# Changing a minibinder against an HxlR-type domain

The target is an HTH hxlR-type domain-containing protein from Actinomycetes.

Target sequence: MAGACPSRAVLEHVTSKWGSLTLTALSSEPARFGELRRTIGGISEKMLSQTLKSLESDGLVDRRVQSTTPLHVDYALTPSGQTVAQAVRTLVLAVYDVMPEVLKVADSA

Starting binder: DDEEKFEEFVESLDPEKFYLLFVAISVIVEAYRKSGSEETRKKAEKVVEAIKKLLYVLFKIFFPGEEQ

Modelled complex:
Amino acid sequence: MAGACPSRAVLEHVTSKWGSLTLTALSSEPARFGELRRTIGGISEKMLSQTLKSLESDGLVDRRVQSTTPLHVDYALTPSGQTVAQAVRTLVLAVYDVMPEVLKVADSA
Amino acid sequence: DDEEKFEEFVESLDPEKFYLLFVAISVIVEAYRKSGSEETRKKAEKVVEAIKKLLYVLFKIFFPGEEQ
Repeated sequence: MAGACPSRAVLEHVTSKWGSLTLTALSSEPARFGELRRTIGGISEKMLSQTLKSLESDGLVDRRVQSTTPLHVDYALTPSGQTVAQAVRTLVLAVYDVMPEVLKVADSA
Repeated sequence: DDEEKFEEFVESLDPEKFYLLFVAISVIVEAYRKSGSEETRKKAEKVVEAIKKLLYVLFKIFFPGEEQ
């Protein structure tokens, strides 16, 4: 009961630039850190690490040690993470769909 | 008051922290304010619905006992 107000922090993590992109990138399949960094483009190692830590803390991402010899770690959405990521992806796509129209109107000489 | 609170909320937004919401709200406002196109308005409505879905999903996950 006492954890009822994580919503601002979770909303912040999920709607951040890097959080939303990370969730979207993982919505297709689990990925290793390097794969995520390449997929997201422009994200620093530090930002991706912080983003994954936040999403893991929220219960949306699982860090999975697939093996230890050699060490293989990937990141996967939890069931809650998959539901959230689908909603995030839909929002991202909807924004991109309307963005060109808004930018045309906002273009100034 | 509401305008001051809204501006304070927006000013407190780190673009990297609430980026998607900031962009989404901005494009909704611009689409409704300047658009006469039904297609553009329909696209903006999709953004609104996607925000509502996201908020519903977050509520459902983080307050599962509240619904009963």

Every structure and binding change here comes from computational prediction, with nothing measured at the bench.

## Design 1: positions 18 and 40

The binder gets tyrosine in place of Phe18, a loop residue lying against the target's Leu11 and Glu12, and valine in place of Thr40, which meets the target's Glu101.

Expected affinity hardly moves, so the starting binder remains the baseline. Both positions keep their partners, and Tyr18 adds hydrogen bonds to the target's Arg8 and Glu12. Such bonds may earn little where water competes for them.

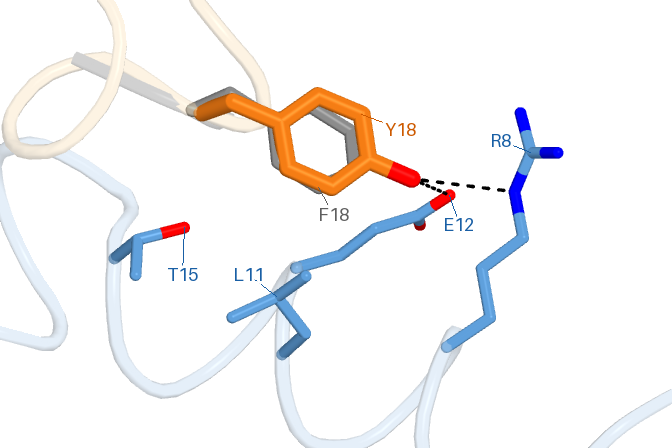
Tyrosine in place of Phe18 near the target's Arg8, Leu11 and Glu12, with the old side chain gray, the new one orange and target residues blue. Each close-up shows one of several predicted models, with close polar atoms joined by dashes; a bond that most other predictions lack is treated as absent in the text.

## Design 2: positions 43, 51 and 62

The binder's third helix takes tryptophan in place of Lys43, valine in place of Ile51 and tryptophan in place of Phe62. On the target, Lys43 forms a salt bridge with Asp97, Ile51 touches Leu91, and Phe62 meets Val10, Asp58 and Leu60.

These changes are expected to reduce affinity sharply and are dropped. No reliable complex emerges, so crowding by the tryptophans is only a guess.

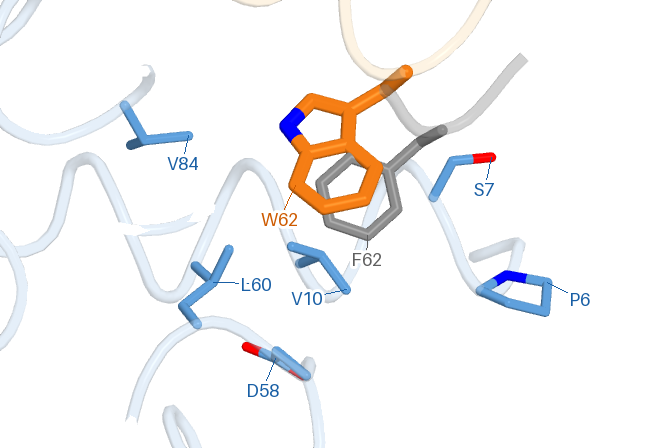
Tryptophan in place of Phe62, with the target's Val10, Asp58 and Leu60.

## Design 3: positions 19, 21 and 40

Here the binder has glutamine in place of Tyr19, threonine in place of Leu21 and tryptophan in place of Thr40. The originals touch the target's Thr15 to Lys17, Leu11 and Thr15, and Glu101, respectively.

A large loss of affinity is expected, and the baseline stands. The binder cannot be placed with confidence. Smaller, polar side chains at the start of its second helix may give up useful hydrophobic surface.

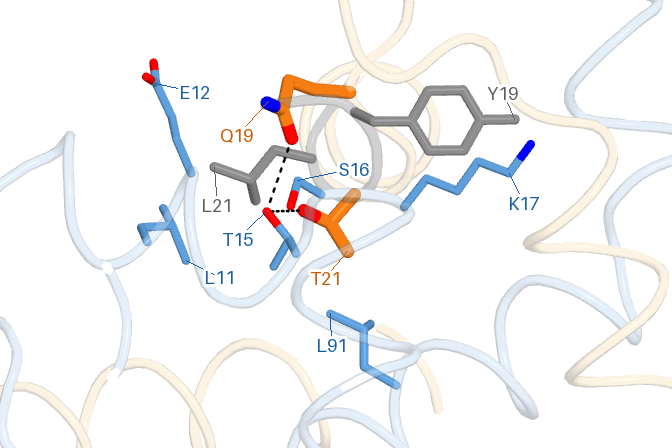
Glutamine in place of Tyr19 and threonine in place of Leu21, near the target's Leu11, Thr15 and Lys17.

## Design 4: positions 17 and 18

This binder has glutamate in place of Lys17, which touches the target's Glu12 and bonds backbone to backbone with Ser16, plus tyrosine in place of Phe18, beside the target's Leu11 and Glu12.

Affinity is expected to hold about level, and neither change is kept. Glu17 loses the backbone bond and sits near the like-charged target Glu12, suggesting that this loop tolerates some repulsion.

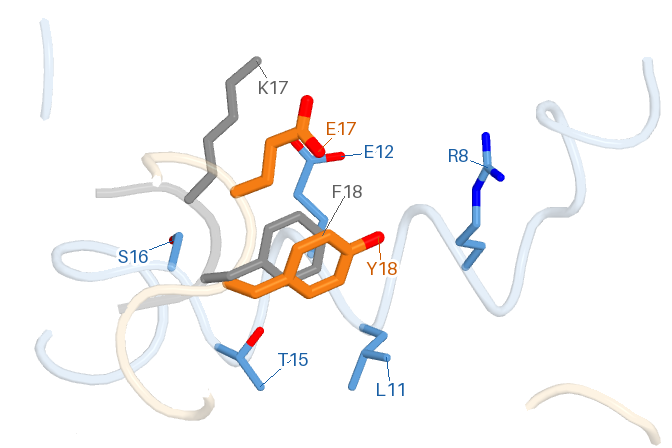
Glutamate in place of Lys17 and tyrosine in place of Phe18, near the target's Glu12 and Ser16.

## Design 5: positions 9, 54 and 62

The binder receives tryptophan in place of Phe9 and tyrosine in place of both Leu54 and Phe62. Phe9 has no consistent partner, Leu54 nestles among the target's Val14, Ala87 and Val88, and Phe62 meets its Val10, Asp58 and Leu60.

The trio is expected to reduce affinity greatly and is discarded. The binding arrangement becomes uncertain, though a bulky ring with a hydroxyl plausibly fits poorly in Leu54's nonpolar site.

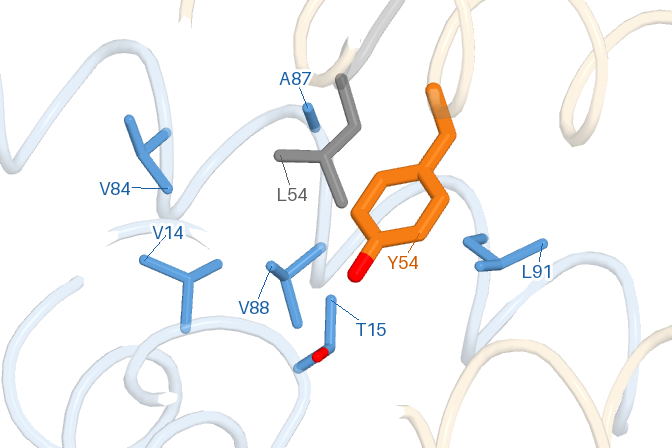
Tyrosine in place of Leu54, with the target's Val14, Ala87 and Val88.

## Design 6: positions 61 and 62

Next the binder carries methionine in place of Ile61, beside the target's Ser80, and leucine in place of Phe62, beside its Val10, Asp58 and Leu60.

Little difference in affinity is expected, so the baseline stays. Met61 now also reaches the target's Leu60, while Leu62 meets Ser7 and Val10. The pair seems to share out the same hydrophobic job.

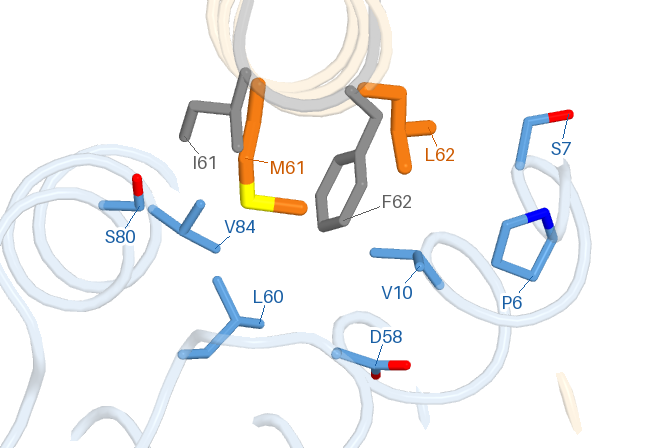
Methionine in place of Ile61 and leucine in place of Phe62, near the target's Val10, Leu60 and Ser80.

## Design 7: positions 21, 30 and 43

The binder's changes are alanine in place of Leu21, aspartate in place of Glu30 and glutamate in place of Lys43. The originals meet the target's Leu11 and Thr15, Val102, and Asp97 and Val98, respectively.

Expected affinity falls steeply, and the set is dropped. With no trustworthy complex to inspect, two possible causes are hydrophobic surface lost at Ala21 and repulsion between Glu43 and the target's acidic residues.

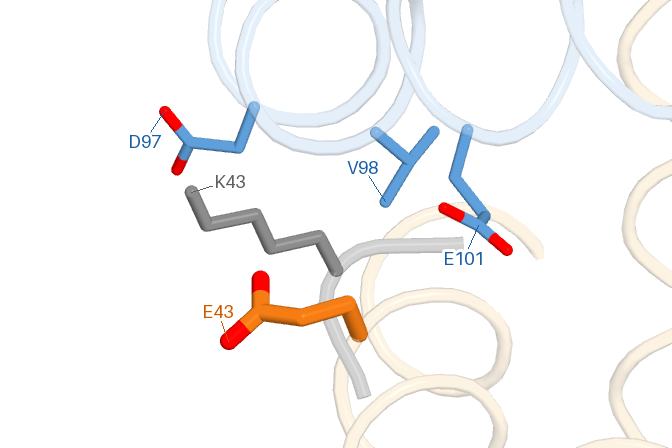
Glutamate in place of Lys43, with the target's Asp97, Val98 and Glu101.

## Design 8: positions 17 and 40

This binder has tyrosine in place of Lys17, next to the target's Glu12 and Ser16, and serine in place of Thr40, next to its Glu101.

The pair is expected to reduce affinity, leaving the baseline intact. Tyr17 keeps those contacts and adds a backbone hydrogen bond to the target's Thr15, while Ser40 only grazes Glu101. These small shifts do not clearly explain the loss.

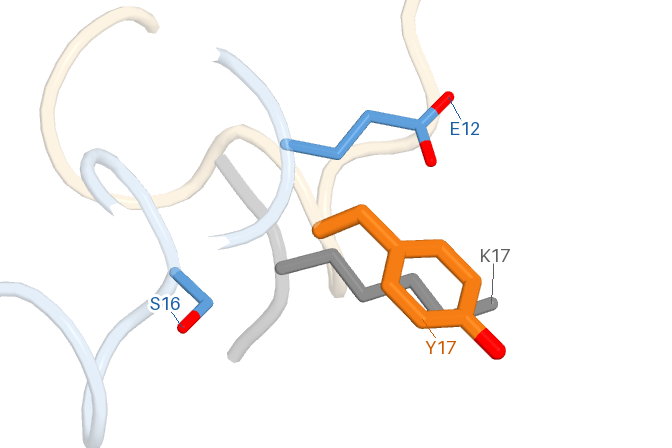
Tyrosine in place of Lys17, beside the target's Glu12 and Ser16.

## Design 9: positions 43, 44 and 63

The binder takes tyrosine in place of Lys43, valine in place of Ala44 and leucine in place of Phe63. On the target, Lys43 pairs with Asp97, Ala44 brushes Val98, and Phe63 touches Ser7.

Lower affinity is expected, and nothing carries forward. Leu63 loses touch with the target. Tyr43 lies along the target's Asp97, Val98 and Glu101, but lacks the positive charge that probably suits this acidic patch.

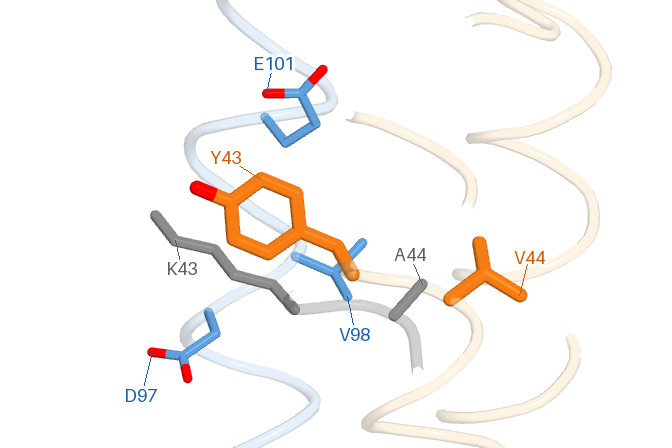
Tyrosine in place of Lys43 and valine in place of Ala44, near the target's Asp97, Val98 and Glu101.

## Design 10: positions 17 and 63

Two binder loops change, with aspartate in place of Lys17, by the target's Glu12 and Ser16, and valine in place of Phe63, by its Ser7.

Affinity is expected to stay similar, as does the baseline. Asp17 sits near the target's negative Glu12, and Val63 only skims Ser7, so neither original side chain seems essential.

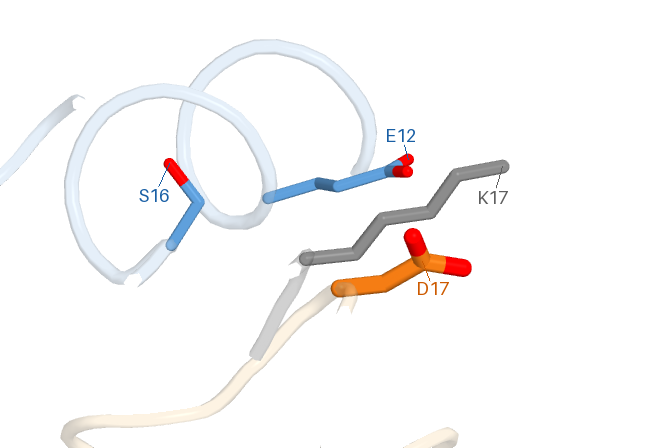
Aspartate in place of Lys17, beside the target's Glu12 and Ser16.

## Design 11: positions 13, 18 and 21

The binder now has valine in place of Leu13, tyrosine in place of Phe18 and isoleucine in place of Leu21. Leu13 has no regular partner, Phe18 meets the target's Leu11 and Glu12, and Leu21 meets its Leu11 and Thr15.

This combination is expected to enhance affinity and becomes the baseline. Val13 now reaches the target's Leu11, Tyr18 keeps its partners, and Ile21 retains only Thr15. The binder's Ser12 gains a hydrogen bond to the target's Arg8, although Lys43's salt bridge and some backbone bonds disappear. A better fit around the target's Leu11 may be responsible, but no single change can take the credit.

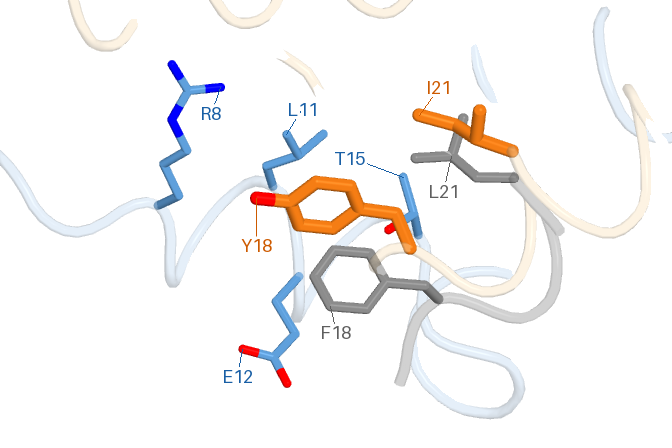
Tyrosine in place of Phe18 and isoleucine in place of Leu21, near the target's Leu11, Glu12 and Thr15.

## Design 12: positions 30, 44 and 47

This binder carries aspartate in place of Glu30, isoleucine in place of Ala44 and threonine in place of Val47. The originals touch the target's Val102, Val98 (lightly), and Ala94 and Val95, respectively.

The changes are expected to reduce affinity severely and are set aside. Asp30 and Ile44 make no lasting contact, and Thr47 keeps only the target's Ala94. Shorter reach at 30 and a hydroxyl in a nonpolar site at 47 could both hurt.

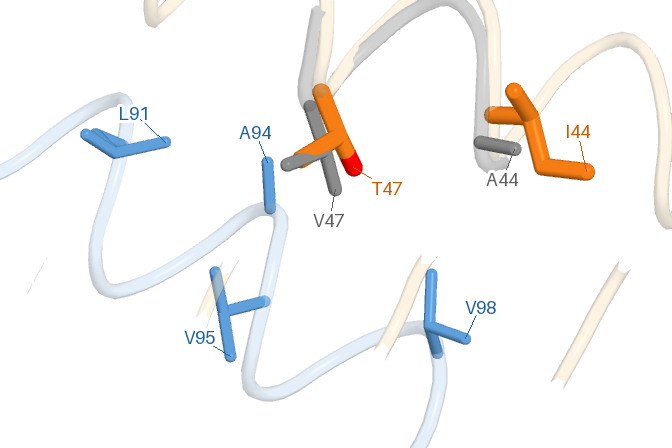
Isoleucine in place of Ala44 and threonine in place of Val47, near the target's Ala94, Val95 and Val98.

## Design 13: positions 25 and 63

The binder gets histidine in place of Ile25, a second-helix residue with no stable target contact, and valine in place of Phe63, which now only brushes the target's Ser7.

Expected affinity drops heavily, so the baseline holds. Neither position's contacts change, but the binder's Ser12 and Val13 lose theirs. Since Val63 was tolerated in design 10, His25 is the likelier cause, perhaps by disturbing the binder's own core.

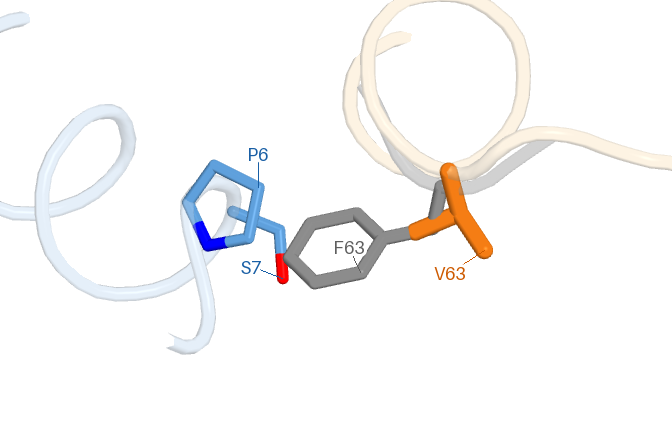
Valine in place of Phe63, near the target's Pro6 and Ser7.

## Design 14: positions 12, 63 and 68

Here the binder has tyrosine in place of Ser12, tryptophan in place of Phe63 and serine in place of Gln68. Ser12 hydrogen bonds to the target's Arg8, Phe63 grazes its Ser7, and Gln68 has no partner.

Together they are expected to reduce affinity and are not kept. Trp63 finds the target's Cys5 and Ser68 stays free, while Tyr12 loses the Arg8 bond, which may contribute to the decline.

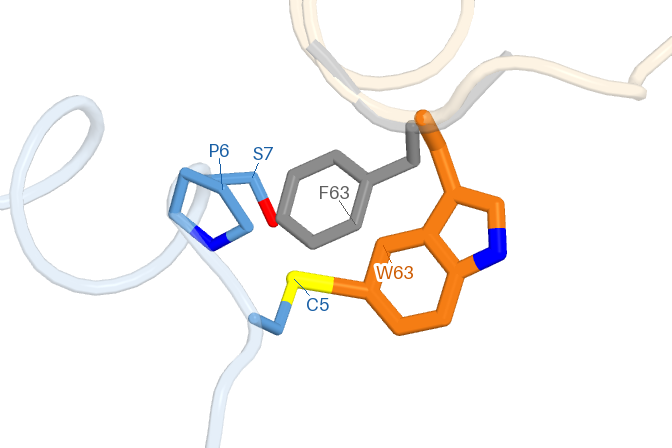
Tryptophan in place of Phe63, with the target's Cys5, Pro6 and Ser7.

## Design 15: positions 20, 30 and 40

The binder takes tyrosine in place of Leu20, asparagine in place of Glu30 and glutamate in place of Thr40. On the target, Leu20 sits among Thr15, Leu91 and Val92, Glu30 meets Val102, and Thr40 skims Glu101.

Much weaker affinity is expected, and the baseline remains. Tyr20 keeps its backbone bond to the target's Thr15 but leaves Leu91 for Ser20, suggesting the ring is too large for leucine's site. Asn30 and Glu40 make little or no contact.

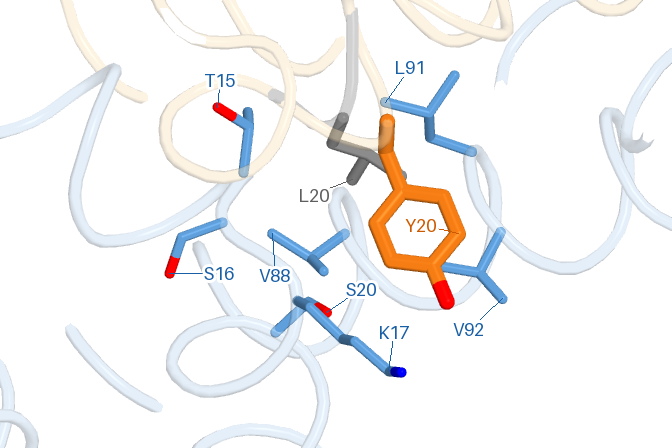
Tyrosine in place of Leu20, with the target's Thr15, Ser20, Leu91 and Val92.

## Design 16: positions 52 and 61

The binder's third helix gets arginine in place of Lys52, which has no regular partner, and leucine in place of Ile61, which touches the target's Ser80.

The pair is expected to enhance affinity, making this the new baseline. Contacts are unchanged and do not explain the gain. Both new residues favor helices, so a steadier helix is one possibility.

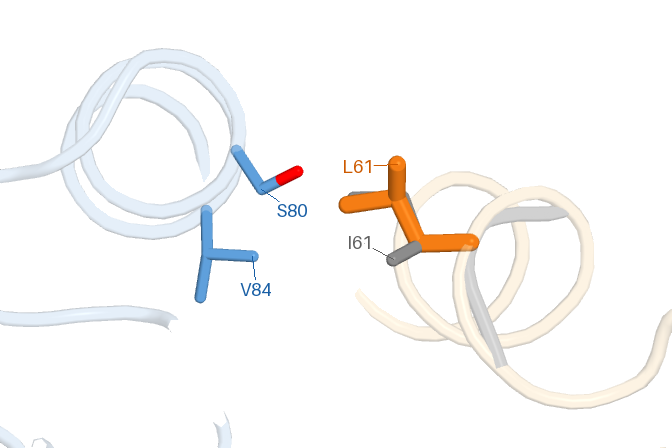
Leucine in place of Ile61, near the target's Ser80 and Val84.

## Design 17: positions 8 and 66

This binder has alanine in place of Glu8, in the first helix, and glutamine in place of Glu66, in the tail. Neither original consistently touches the target.

No real shift in affinity is expected, and the baseline is retained. Both new residues also stay clear of the target, which probably explains why these charges matter little.

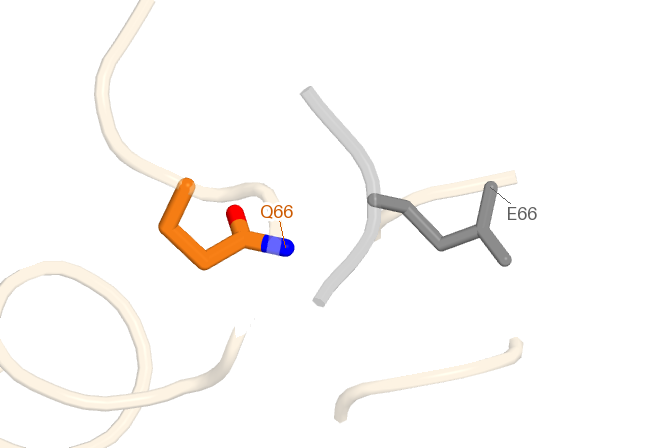
Glutamine in place of Glu66, with the old binder overlaid on the new pose and no target residue near enough to draw.

## Design 18: positions 18 and 31

The binder receives tryptophan in place of Tyr18, against the target's Leu11 and Glu12, and tyrosine in place of Ala31, which lightly contacts its Val98, Glu101 and Val102.

These changes are expected to reduce affinity drastically and are dropped. No dependable complex is predicted. Tyr31 may need more room than alanine leaves, though Trp18 could also be responsible.

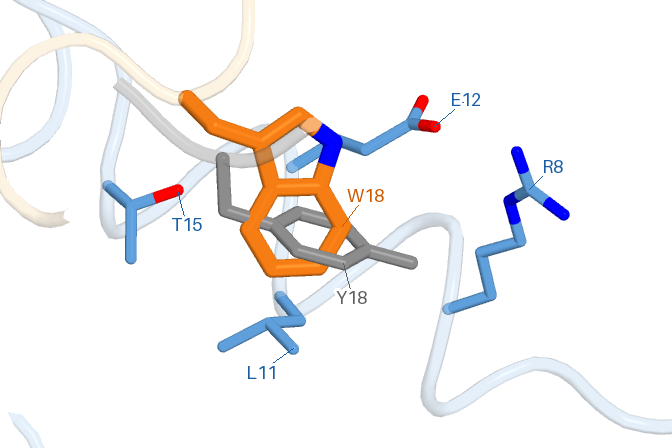
Tryptophan in place of Tyr18, near the target's Arg8, Leu11 and Glu12.

## What the predictions favor

Design 16 is the best overall, with a confidently modelled interface and much higher expected affinity than the start. It carries Val13, Tyr18, Ile21, Arg52 and Leu61.

Final binder: DDEEKFEEFVESVDPEKYYLIFVAISVIVEAYRKSGSEETRKKAEKVVEAIRKLLYVLFKLFFPGEEQ

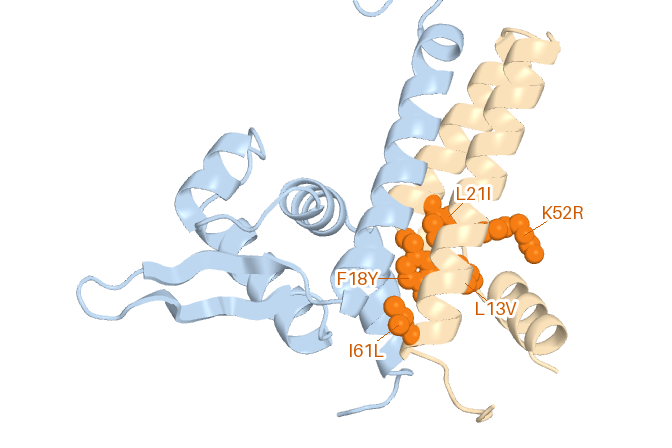
The final complex, with the target pale blue, the binder pale orange and side chains that differ from the start as orange spheres.

The predictions favor a mostly aliphatic binder face. Leu20, Val27, Val47, Ala50, Ile51, Leu54, Val57 and Leu58 cover the target's helical surface from Thr83 to Met99. Around the target's Arg8 to Thr15, they favor a small hydrogen-bonding residue at binder position 12, aliphatic ones at 13 and 21, and phenylalanine or tyrosine at 18.

At the edges, the favored binder keeps hydrophobic residues at 61 and 62, the reach of Glu30 toward the target's Val102, and a positive Lys43 beside the target's Asp97 and Glu101.

Because changes came in groups, the cautions are inferences. The predictions argue against large rings at binder positions 20, 31 and 54, polar residues at 21, 25 and 47, and shorter side chains at 30.